# Side-chain replacements in a minibinder against PorB

The target was bacterial pyruvate synthase subunit PorB.

Target sequence: MIAAHDVPYVAQTTFVQNFKDLHIKSEKAIYTPGAAFLNIMAPCPRGWRYATPDIMEICKLGVETCYWPLFEVAEGKWILNYEPKKKLPIEEFLRPQGRFKHMFKKENEYLIEEFQKEVDRRWEELLFKCSR

Starting minibinder: MRRALDELFEAQFKQPISPDEFLERLLEVLLREADGKEPTVYVGKDDDDDDDDPVPFFLQIVFKN

Predicted structure:
């Protein structure tokens, strides 16, 4: 992640809230004086091999599992834009996506556990930064 | 008198296009509206081993003065 204190505006977003979150952050990135960094999760059906579903549902699961939290950093202050009421297990984000199918084989079950641990670690770090 | 960014998102709300297509149009608007802030786009690569047509997983847009 780019060092936030050297970039006036940093934001992470995806296609949620009817594109509202992306709209607000795009506007801030353009019109905040100085440099900006915008990190967008853009799930593409071909590369993800999901037969699924509504792309919006995959983006929502990324947010609701805290895999891809919505946050921004402005003038060194970390701001959490959305906190799920109930943090979903990472399997719900992984299972619909064909690129993660191998993780659901018996011999690879530990990979899901390790993935969950890393998501949880990053989420707790983000919560700590936003509490300050 | 509306900003191009607002027009883009209003159009998406009224007649949605695919997120991939929308993102391309968003990048065009950002490049146009960010005159004086030179945006650079970095594309995250899919971790899938199928390499005949790799597709972006995420976009990182860096605006520099």

All structures and effects on binding described here were computed, and none was tested experimentally.

## The binder's strand and helices

The first trial changed binder leucine 59 to proline and isoleucine 61 to glycine. These strand residues made backbone hydrogen bonds with target Ile40 and Leu38, respectively, and Leu59 also rested against Ile40. The variant underperformed in silico, so the starting design remained the parent, meaning the best design so far. No reliable bound structure emerged. Proline lacks a backbone NH and glycine is very flexible, so either could have disrupted strand pairing.

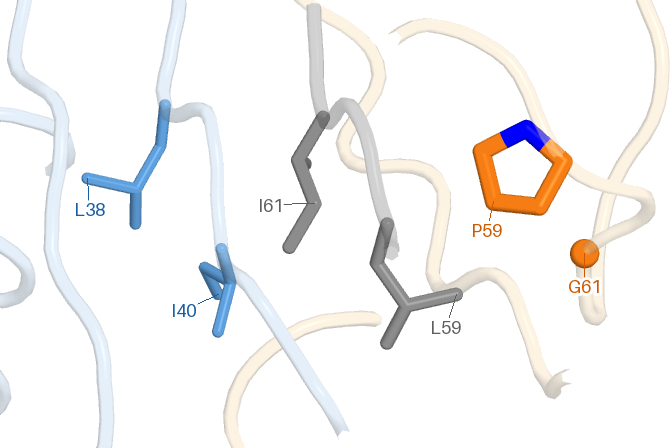
Leucine 59 to proline and isoleucine 61 to glycine, overlaid on the parent's pose, with old side chains gray, new ones orange and target Leu38 and Ile40 blue. Here and below, any dashes link polar atoms that lie close in one sampled model; the text goes by what most predictions agree on, which may be fewer bonds.

Trial 2 combined glutamate 33 to arginine, in the second helix, with phenylalanine 57 to tyrosine, in the strand. Glu33 touched target Ile30 and hydrogen-bonded to Tyr31, while Phe57 paired with the backbone of target Ala42. This combination underperformed the parent. Tyr57 added packing against target Ala42, Pro45 and Trp48, but Arg33 lost the Tyr31 bond, and binder Lys37 lost most of its hydrogen bonds. The helix's losses may have outweighed the gains.

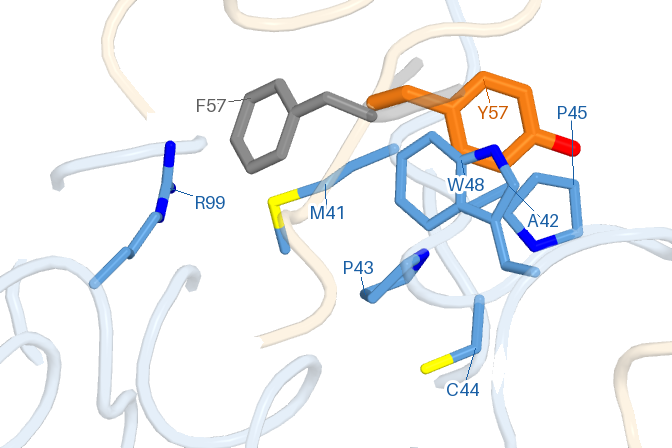
Phenylalanine 57 to tyrosine, with target Ala42, Pro45 and Trp48.

Next came leucine 5 to phenylalanine and lysine 37 to asparagine. Leu5, in the first helix, lay against target His23, Ser26 and Glu27; Lys37, in the second, hydrogen-bonded to the target backbone at Ala29, Ile30, Thr32 and Gly34. The pair underperformed in silico and could not be placed confidently. The ring may have been too bulky, or asparagine too short to reach those carbonyls.

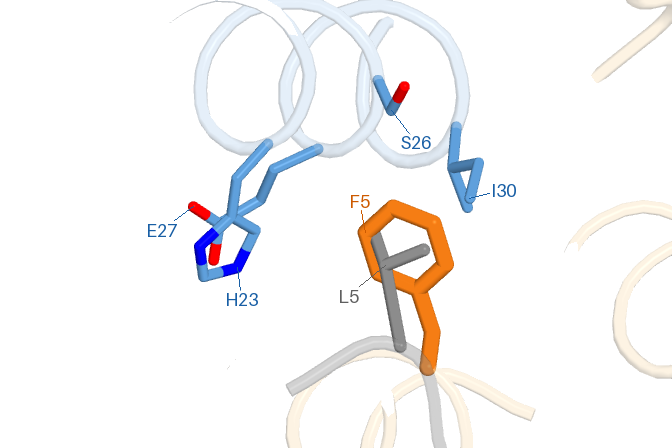
Leucine 5 to phenylalanine, with target His23, Ser26, Glu27 and Ile30.

Trial 4 changed phenylalanine 9 to glutamine and proline 19 to alanine, one in each helix. Phe9 contacted target Phe19, Leu22 and His23, and Pro19 contacted target Phe15 and Ile55. The parent outperformed this variant, whose position on the target was uncertain. Lost nonpolar packing was a plausible cause, though neither replacement was isolated.

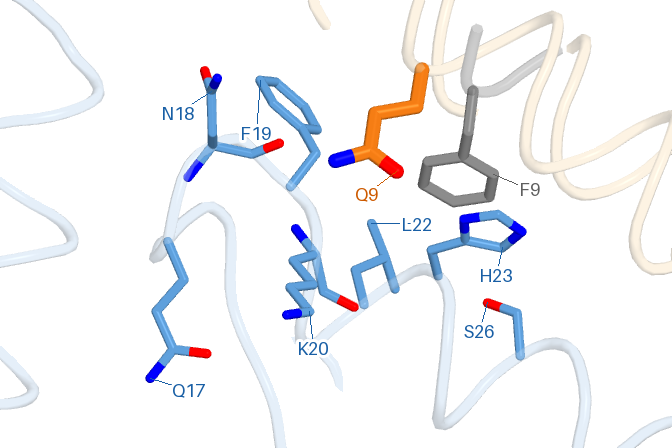
Phenylalanine 9 to glutamine, overlaid on the parent's pose, with target Phe19, Leu22 and His23.

In trial 5, glutamine 60 to asparagine shortened a strand side chain lying against target Phe37. It performed on a par with the parent and was not kept. Asn60 retained that contact and hydrogen-bonded to target Asn39, perhaps gaining little because such bonds compete with water.

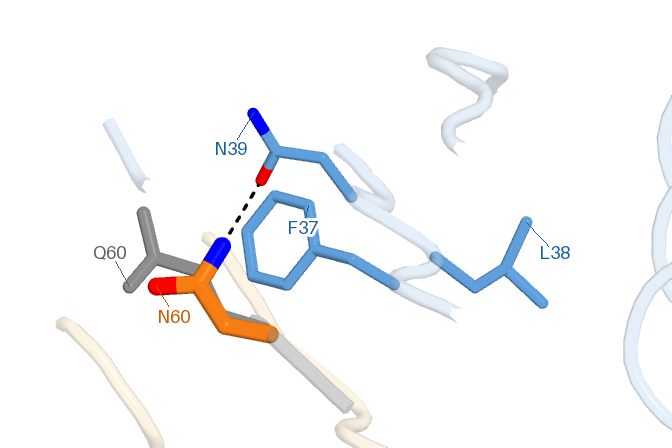
Glutamine 60 to asparagine, with target Phe37, Leu38 and Asn39.

Trial 6 changed proline 56 to leucine and phenylalanine 57 to methionine. Pro56 only grazed target Ala42 and Cys44, and Phe57 made its backbone bond to Ala42. The variant outperformed the parent in silico and took its place. Leu56 settled among target Met41, Ile55, Ile58 and Phe93, while Met57 kept the backbone bond and lay against target Cys44 and Pro45. Covering this hydrophobic surface probably helped, but the credit belonged to the pair.

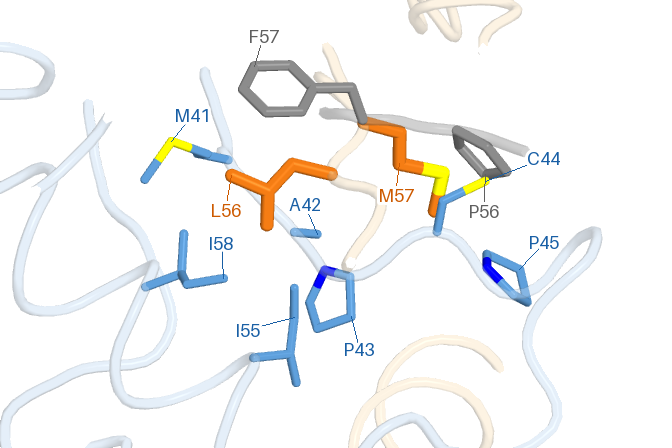
Proline 56 to leucine and phenylalanine 57 to methionine, with the old binder overlaid on the new pose near target Met41, Pro45, Ile55 and Ile58.

Arginine 3 to valine and phenylalanine 22 to methionine followed. Arg3, in the N-terminal loop, formed a salt bridge with target Glu27 and touched Tyr31; Phe22, in the second helix, met target Phe15 and Phe19. The result underperformed the new parent. Met22 still reached both rings, whereas Val3 had no lasting contact, suggesting a cost from the missing salt bridge, although methionine may also have fitted less well.

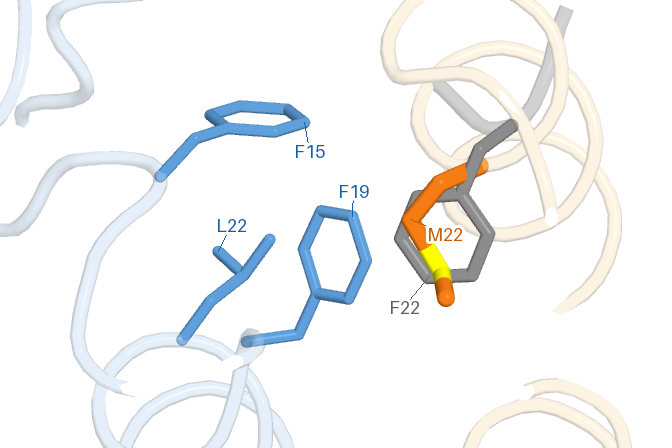
Phenylalanine 22 to methionine, with target Phe15, Phe19 and Leu22.

## The loops and nearby positions

Trial 8 paired valine 55 to glutamine with phenylalanine 58 to isoleucine. Val55, just before the strand, bonded to the backbone of target Cys44 and touched Trp48; Phe58 sat against target Met41 and Trp68. Together the replacements outperformed the parent, and both were carried forward. Gln55 kept the backbone bond but contacted target Tyr50 in place of Trp48, Ile58 retained both partners, and binder Leu59 gained packing against target Ile40. The strand may have seated better, though the contacts gave no clear explanation.

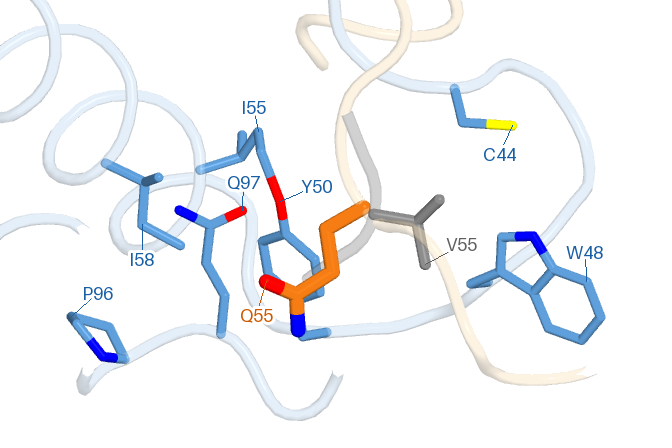
Valine 55 to glutamine, with target Cys44, Trp48 and Tyr50.

Trial 9 changed arginine 3 to leucine and aspartate 6 to lysine. Arg3 engaged target Glu27 and Tyr31, while Asp6, in the first helix, hydrogen-bonded to target His23 close to the similarly charged Glu27. In silico, the variant underperformed. Leu3 found no stable partner and Lys6 merely brushed His23, so any relief of charge repulsion apparently failed to repay the lost interactions.

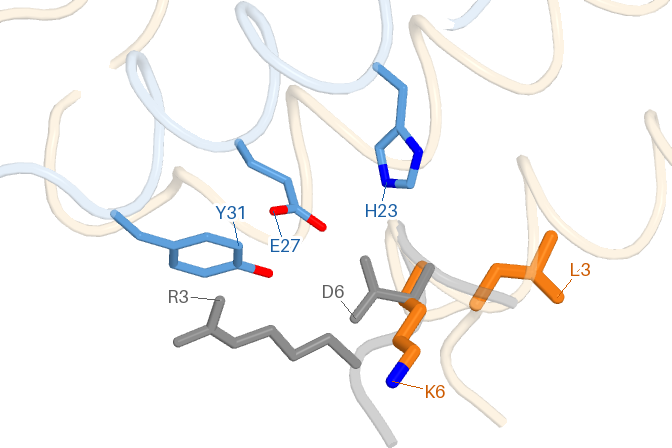
Arginine 3 to leucine and aspartate 6 to lysine, with target His23, Glu27 and Tyr31.

Proline 54 to alanine and valine 62 to threonine came next. Pro54, in the loop, lightly touched target Cys44, and Val62, in the strand, rested on target Phe37. Performance was about level, and the parent stayed. Ala54 made only glancing contacts, while Thr62 preserved the Phe37 packing, probably because threonine shares valine's branched shape.

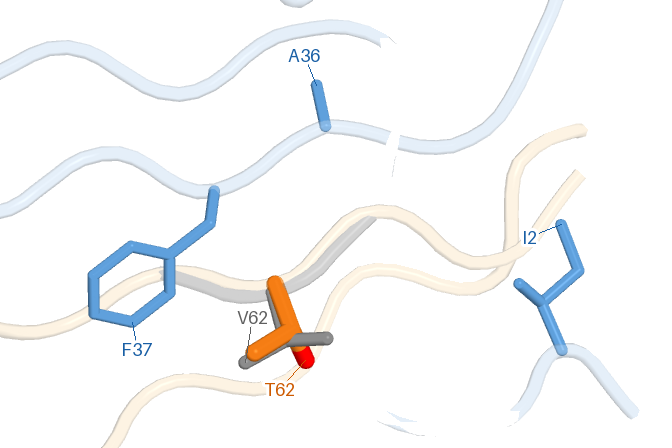
Valine 62 to threonine, with target Ile2, Ala36 and Phe37.

Trial 11 changed lysine 64 to tyrosine in the C-terminal loop, where the lysine scarcely reached target Ala35. It underperformed the parent by a wide margin. Tyr64 made no persistent target contact, and so small a change at the interface did not explain so large a loss.

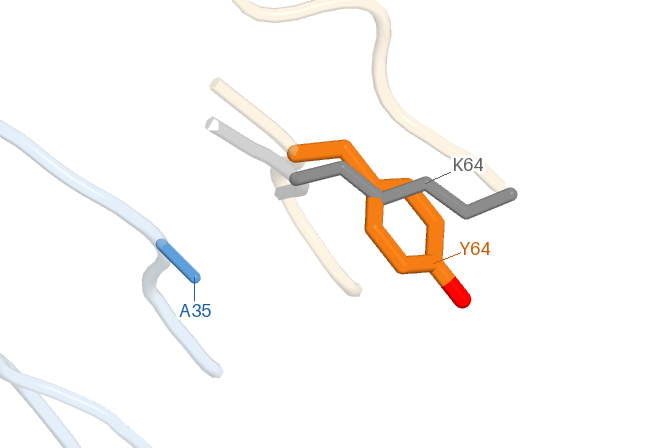
Lysine 64 to tyrosine, with target Ala35.

## Between the target's helix and strand

Trial 12 changed leucine 26 to phenylalanine in the second helix, where the leucine touched target Leu22. This single replacement outperformed the parent in silico and was adopted. Phe26 kept Leu22 and also reached target Ser26 and Ile40. The larger ring likely filled space between the target's helix and strand that leucine had left open.

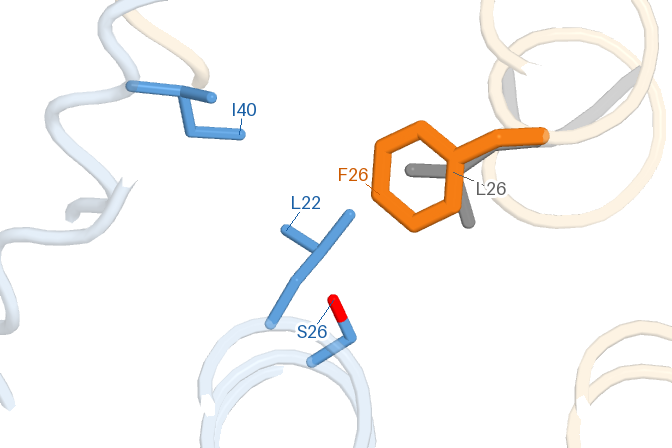
Leucine 26 to phenylalanine, with target Leu22, Ser26 and Ile40.

One helical turn along, leucine 30 to phenylalanine altered a residue resting on target Ile30. The variant roughly matched the parent and was not retained. Phe30 added target Ser26 and Leu38, but binder Phe26 lost target Ile40 and binder Phe63 lost Leu38. The rings seemed to compete for the same space.

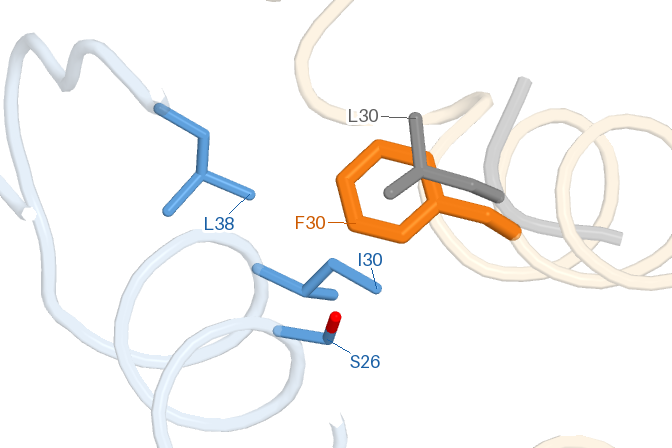
Leucine 30 to phenylalanine, with target Ser26, Ile30 and Leu38.

Trial 14 changed phenylalanine 63 to tryptophan. Phe63, at the strand's end, nestled against target Ala29, Ile30, Ala36 and Leu38 and paired with the Ala36 backbone. Tryptophan underperformed in silico. It kept all those contacts, but binder Ala34 lost touch with target Ile30, hinting that the larger ring crowded the neighboring helix.

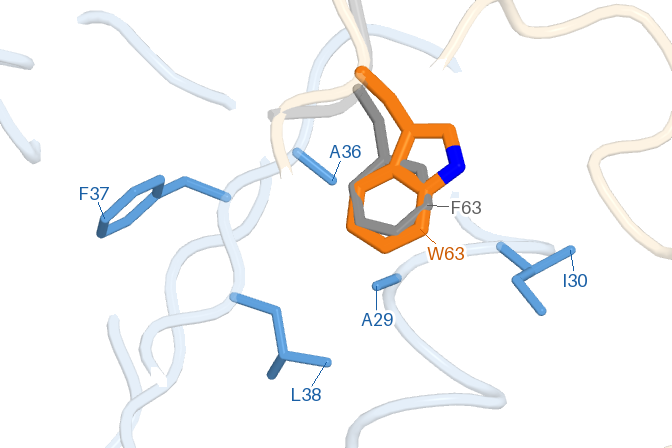
Phenylalanine 63 to tryptophan, with target Ala29, Ile30, Ala36 and Leu38.

## The acidic loop and strand entry

Trial 15, aspartate 50 to asparagine, neutralized a loop residue in faint contact with target Arg99. Predicted binding was essentially unchanged, as was the choice of parent. Asn50 had no steady partner, and the original contact had probably contributed little.

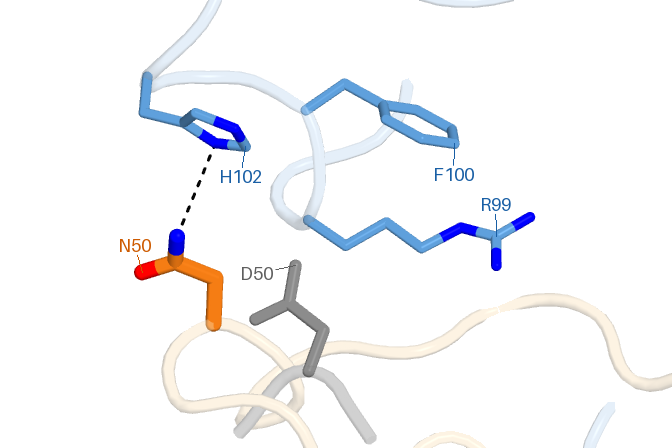
Aspartate 50 to asparagine, with target Arg99, Phe100 and His102.

Trial 16 combined glutamine 55 to glycine with leucine 59 to isoleucine. The old residues made backbone bonds with target Cys44 and Ile40, respectively, and Leu59 also touched target Ala42. The variant ran about even with the parent and was set aside. Both bonds survived, although Ile59 lost Ala42, suggesting that backbone pairing mattered more here than the exact side chains.

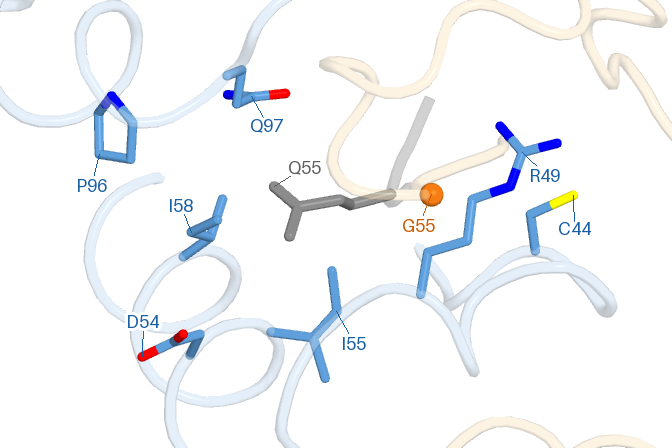
Glutamine 55 to glycine, with target Cys44, Ile55 and Ile58.

## Along the target's helix

Trial 17 changed phenylalanine 13 to histidine and phenylalanine 26 to aspartate. Phe13, in the first helix, only skimmed target Asn18, whereas Phe26 lay among target Leu22, Ser26 and Ile40. The variant greatly underperformed in silico. Neither new residue held a target contact, and binder Arg3, Asp6 and Phe9 lost interactions too. Placing a charge in a largely nonpolar site was the likelier cause, though histidine may have contributed.

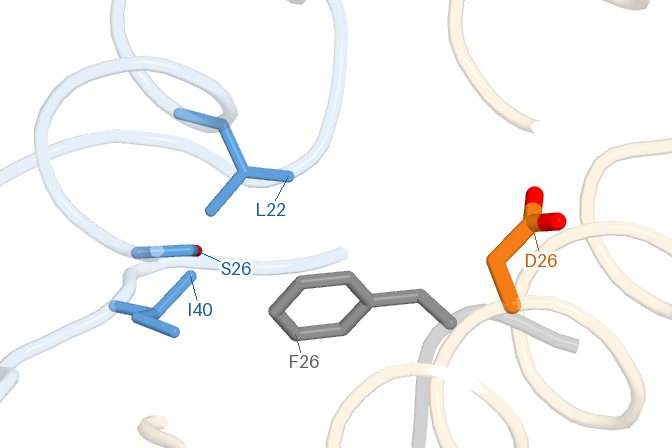
Phenylalanine 26 to aspartate, with target Leu22, Ser26 and Ile40.

In trial 18, leucine 5 to alanine accompanied isoleucine 61 to leucine. Leu5 covered target His23, Ser26 and Glu27, and Ile61 paired with the backbone of target Leu38. The parent far outperformed this design. Leu61 kept its bond and added packing against target Leu38 and Ile40, but Ala5 reached only His23, and binder Arg3, Phe9 and Pro19 each lost packing. Alanine may have loosened the first helix, although leucine's weaker strand preference could also have mattered.

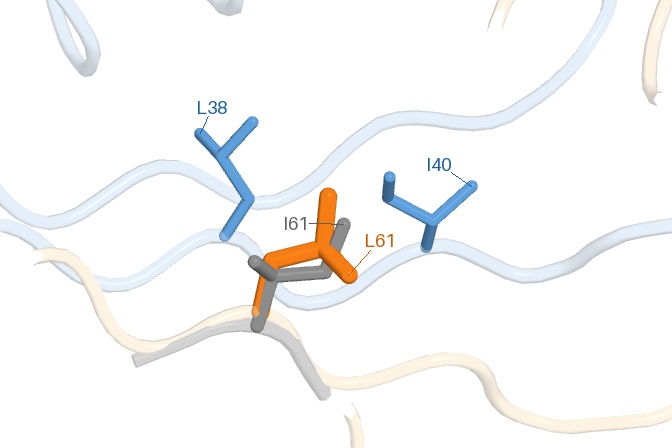
Isoleucine 61 to leucine, with target Leu38 and Ile40.

Trial 19 changed lysine 37 to histidine and phenylalanine 63 to valine. Lys37 bonded to the target backbone at Ala29, Thr32 and Gly34 and touched Ile30; Phe63 occupied the adjoining patch of target Ala29, Ile30, Ala36 and Leu38. This pair underperformed heavily in silico. His37 lost the hydrogen bonds and only grazed Ile30, while Val63 kept just its backbone bond. Both side chains were probably too short to grip the end of the target's helix.

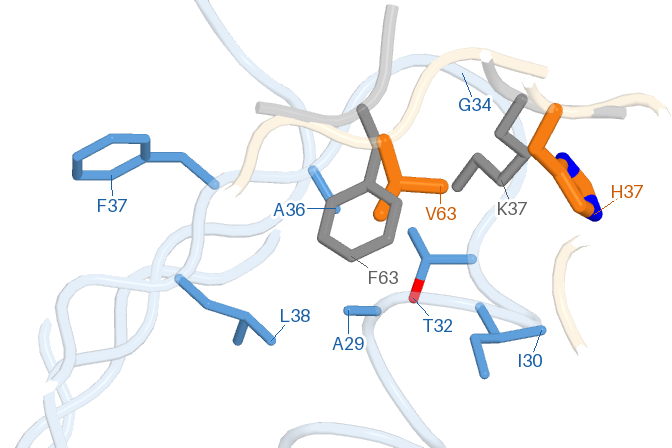
Lysine 37 to histidine and phenylalanine 63 to valine, with target Ala29, Ile30, Thr32, Gly34 and Ala36.

## The whole interface

The best design came from trial 12 and far outperformed the start in silico, with a confidently predicted interface. It carried leucine 26 to phenylalanine, valine 55 to glutamine, proline 56 to leucine, phenylalanine 57 to methionine and phenylalanine 58 to isoleucine.

Final sequence: MRRALDELFEAQFKQPISPDEFLERFLEVLLREADGKEPTVYVGKDDDDDDDDPQLMILQIVFKN

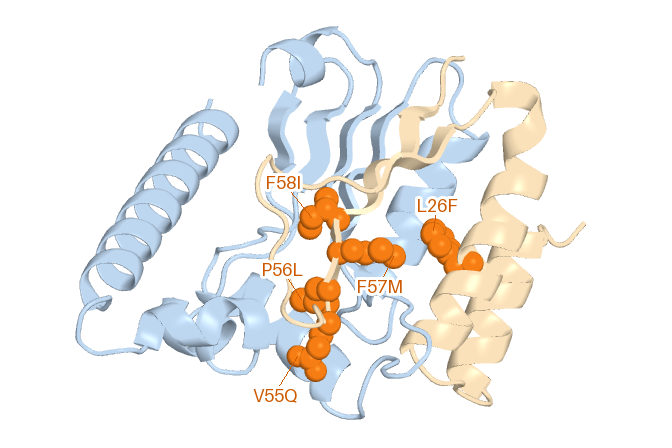
The final complex, with the target pale blue, the binder pale orange and side chains differing from the start as orange spheres.

The predictions favored a binder strand paired with the target backbone through positions 57, 59, 61 and 63, flanked by well-fitted nonpolar side chains. Binder Leu56 and Met57 together covered the surface around target Met41 and Pro45. Phenylalanine was the preferred residue among those tried at binder positions 26 and 63, where it spanned the target's helix and strand.

They also favored keeping the binder's nonpolar Leu5, Phe9, Pro19 and Phe22, its polar contacts from Arg3, Asp6 and Glu33, and the long hydrogen-bond donor Lys37, although that evidence came from paired replacements. Lys64 was strongly preferred to tyrosine for unclear reasons, while positions 50, 54, 55, 60 and 62 tolerated the changes tried.

The modeled results argued against proline or glycine within the paired strand, a charge at position 26, and shortening the side chains that reached the target's helix. Extra bulk appeared useful only where there was room: it brought nothing at position 30 and was unfavorable at 63.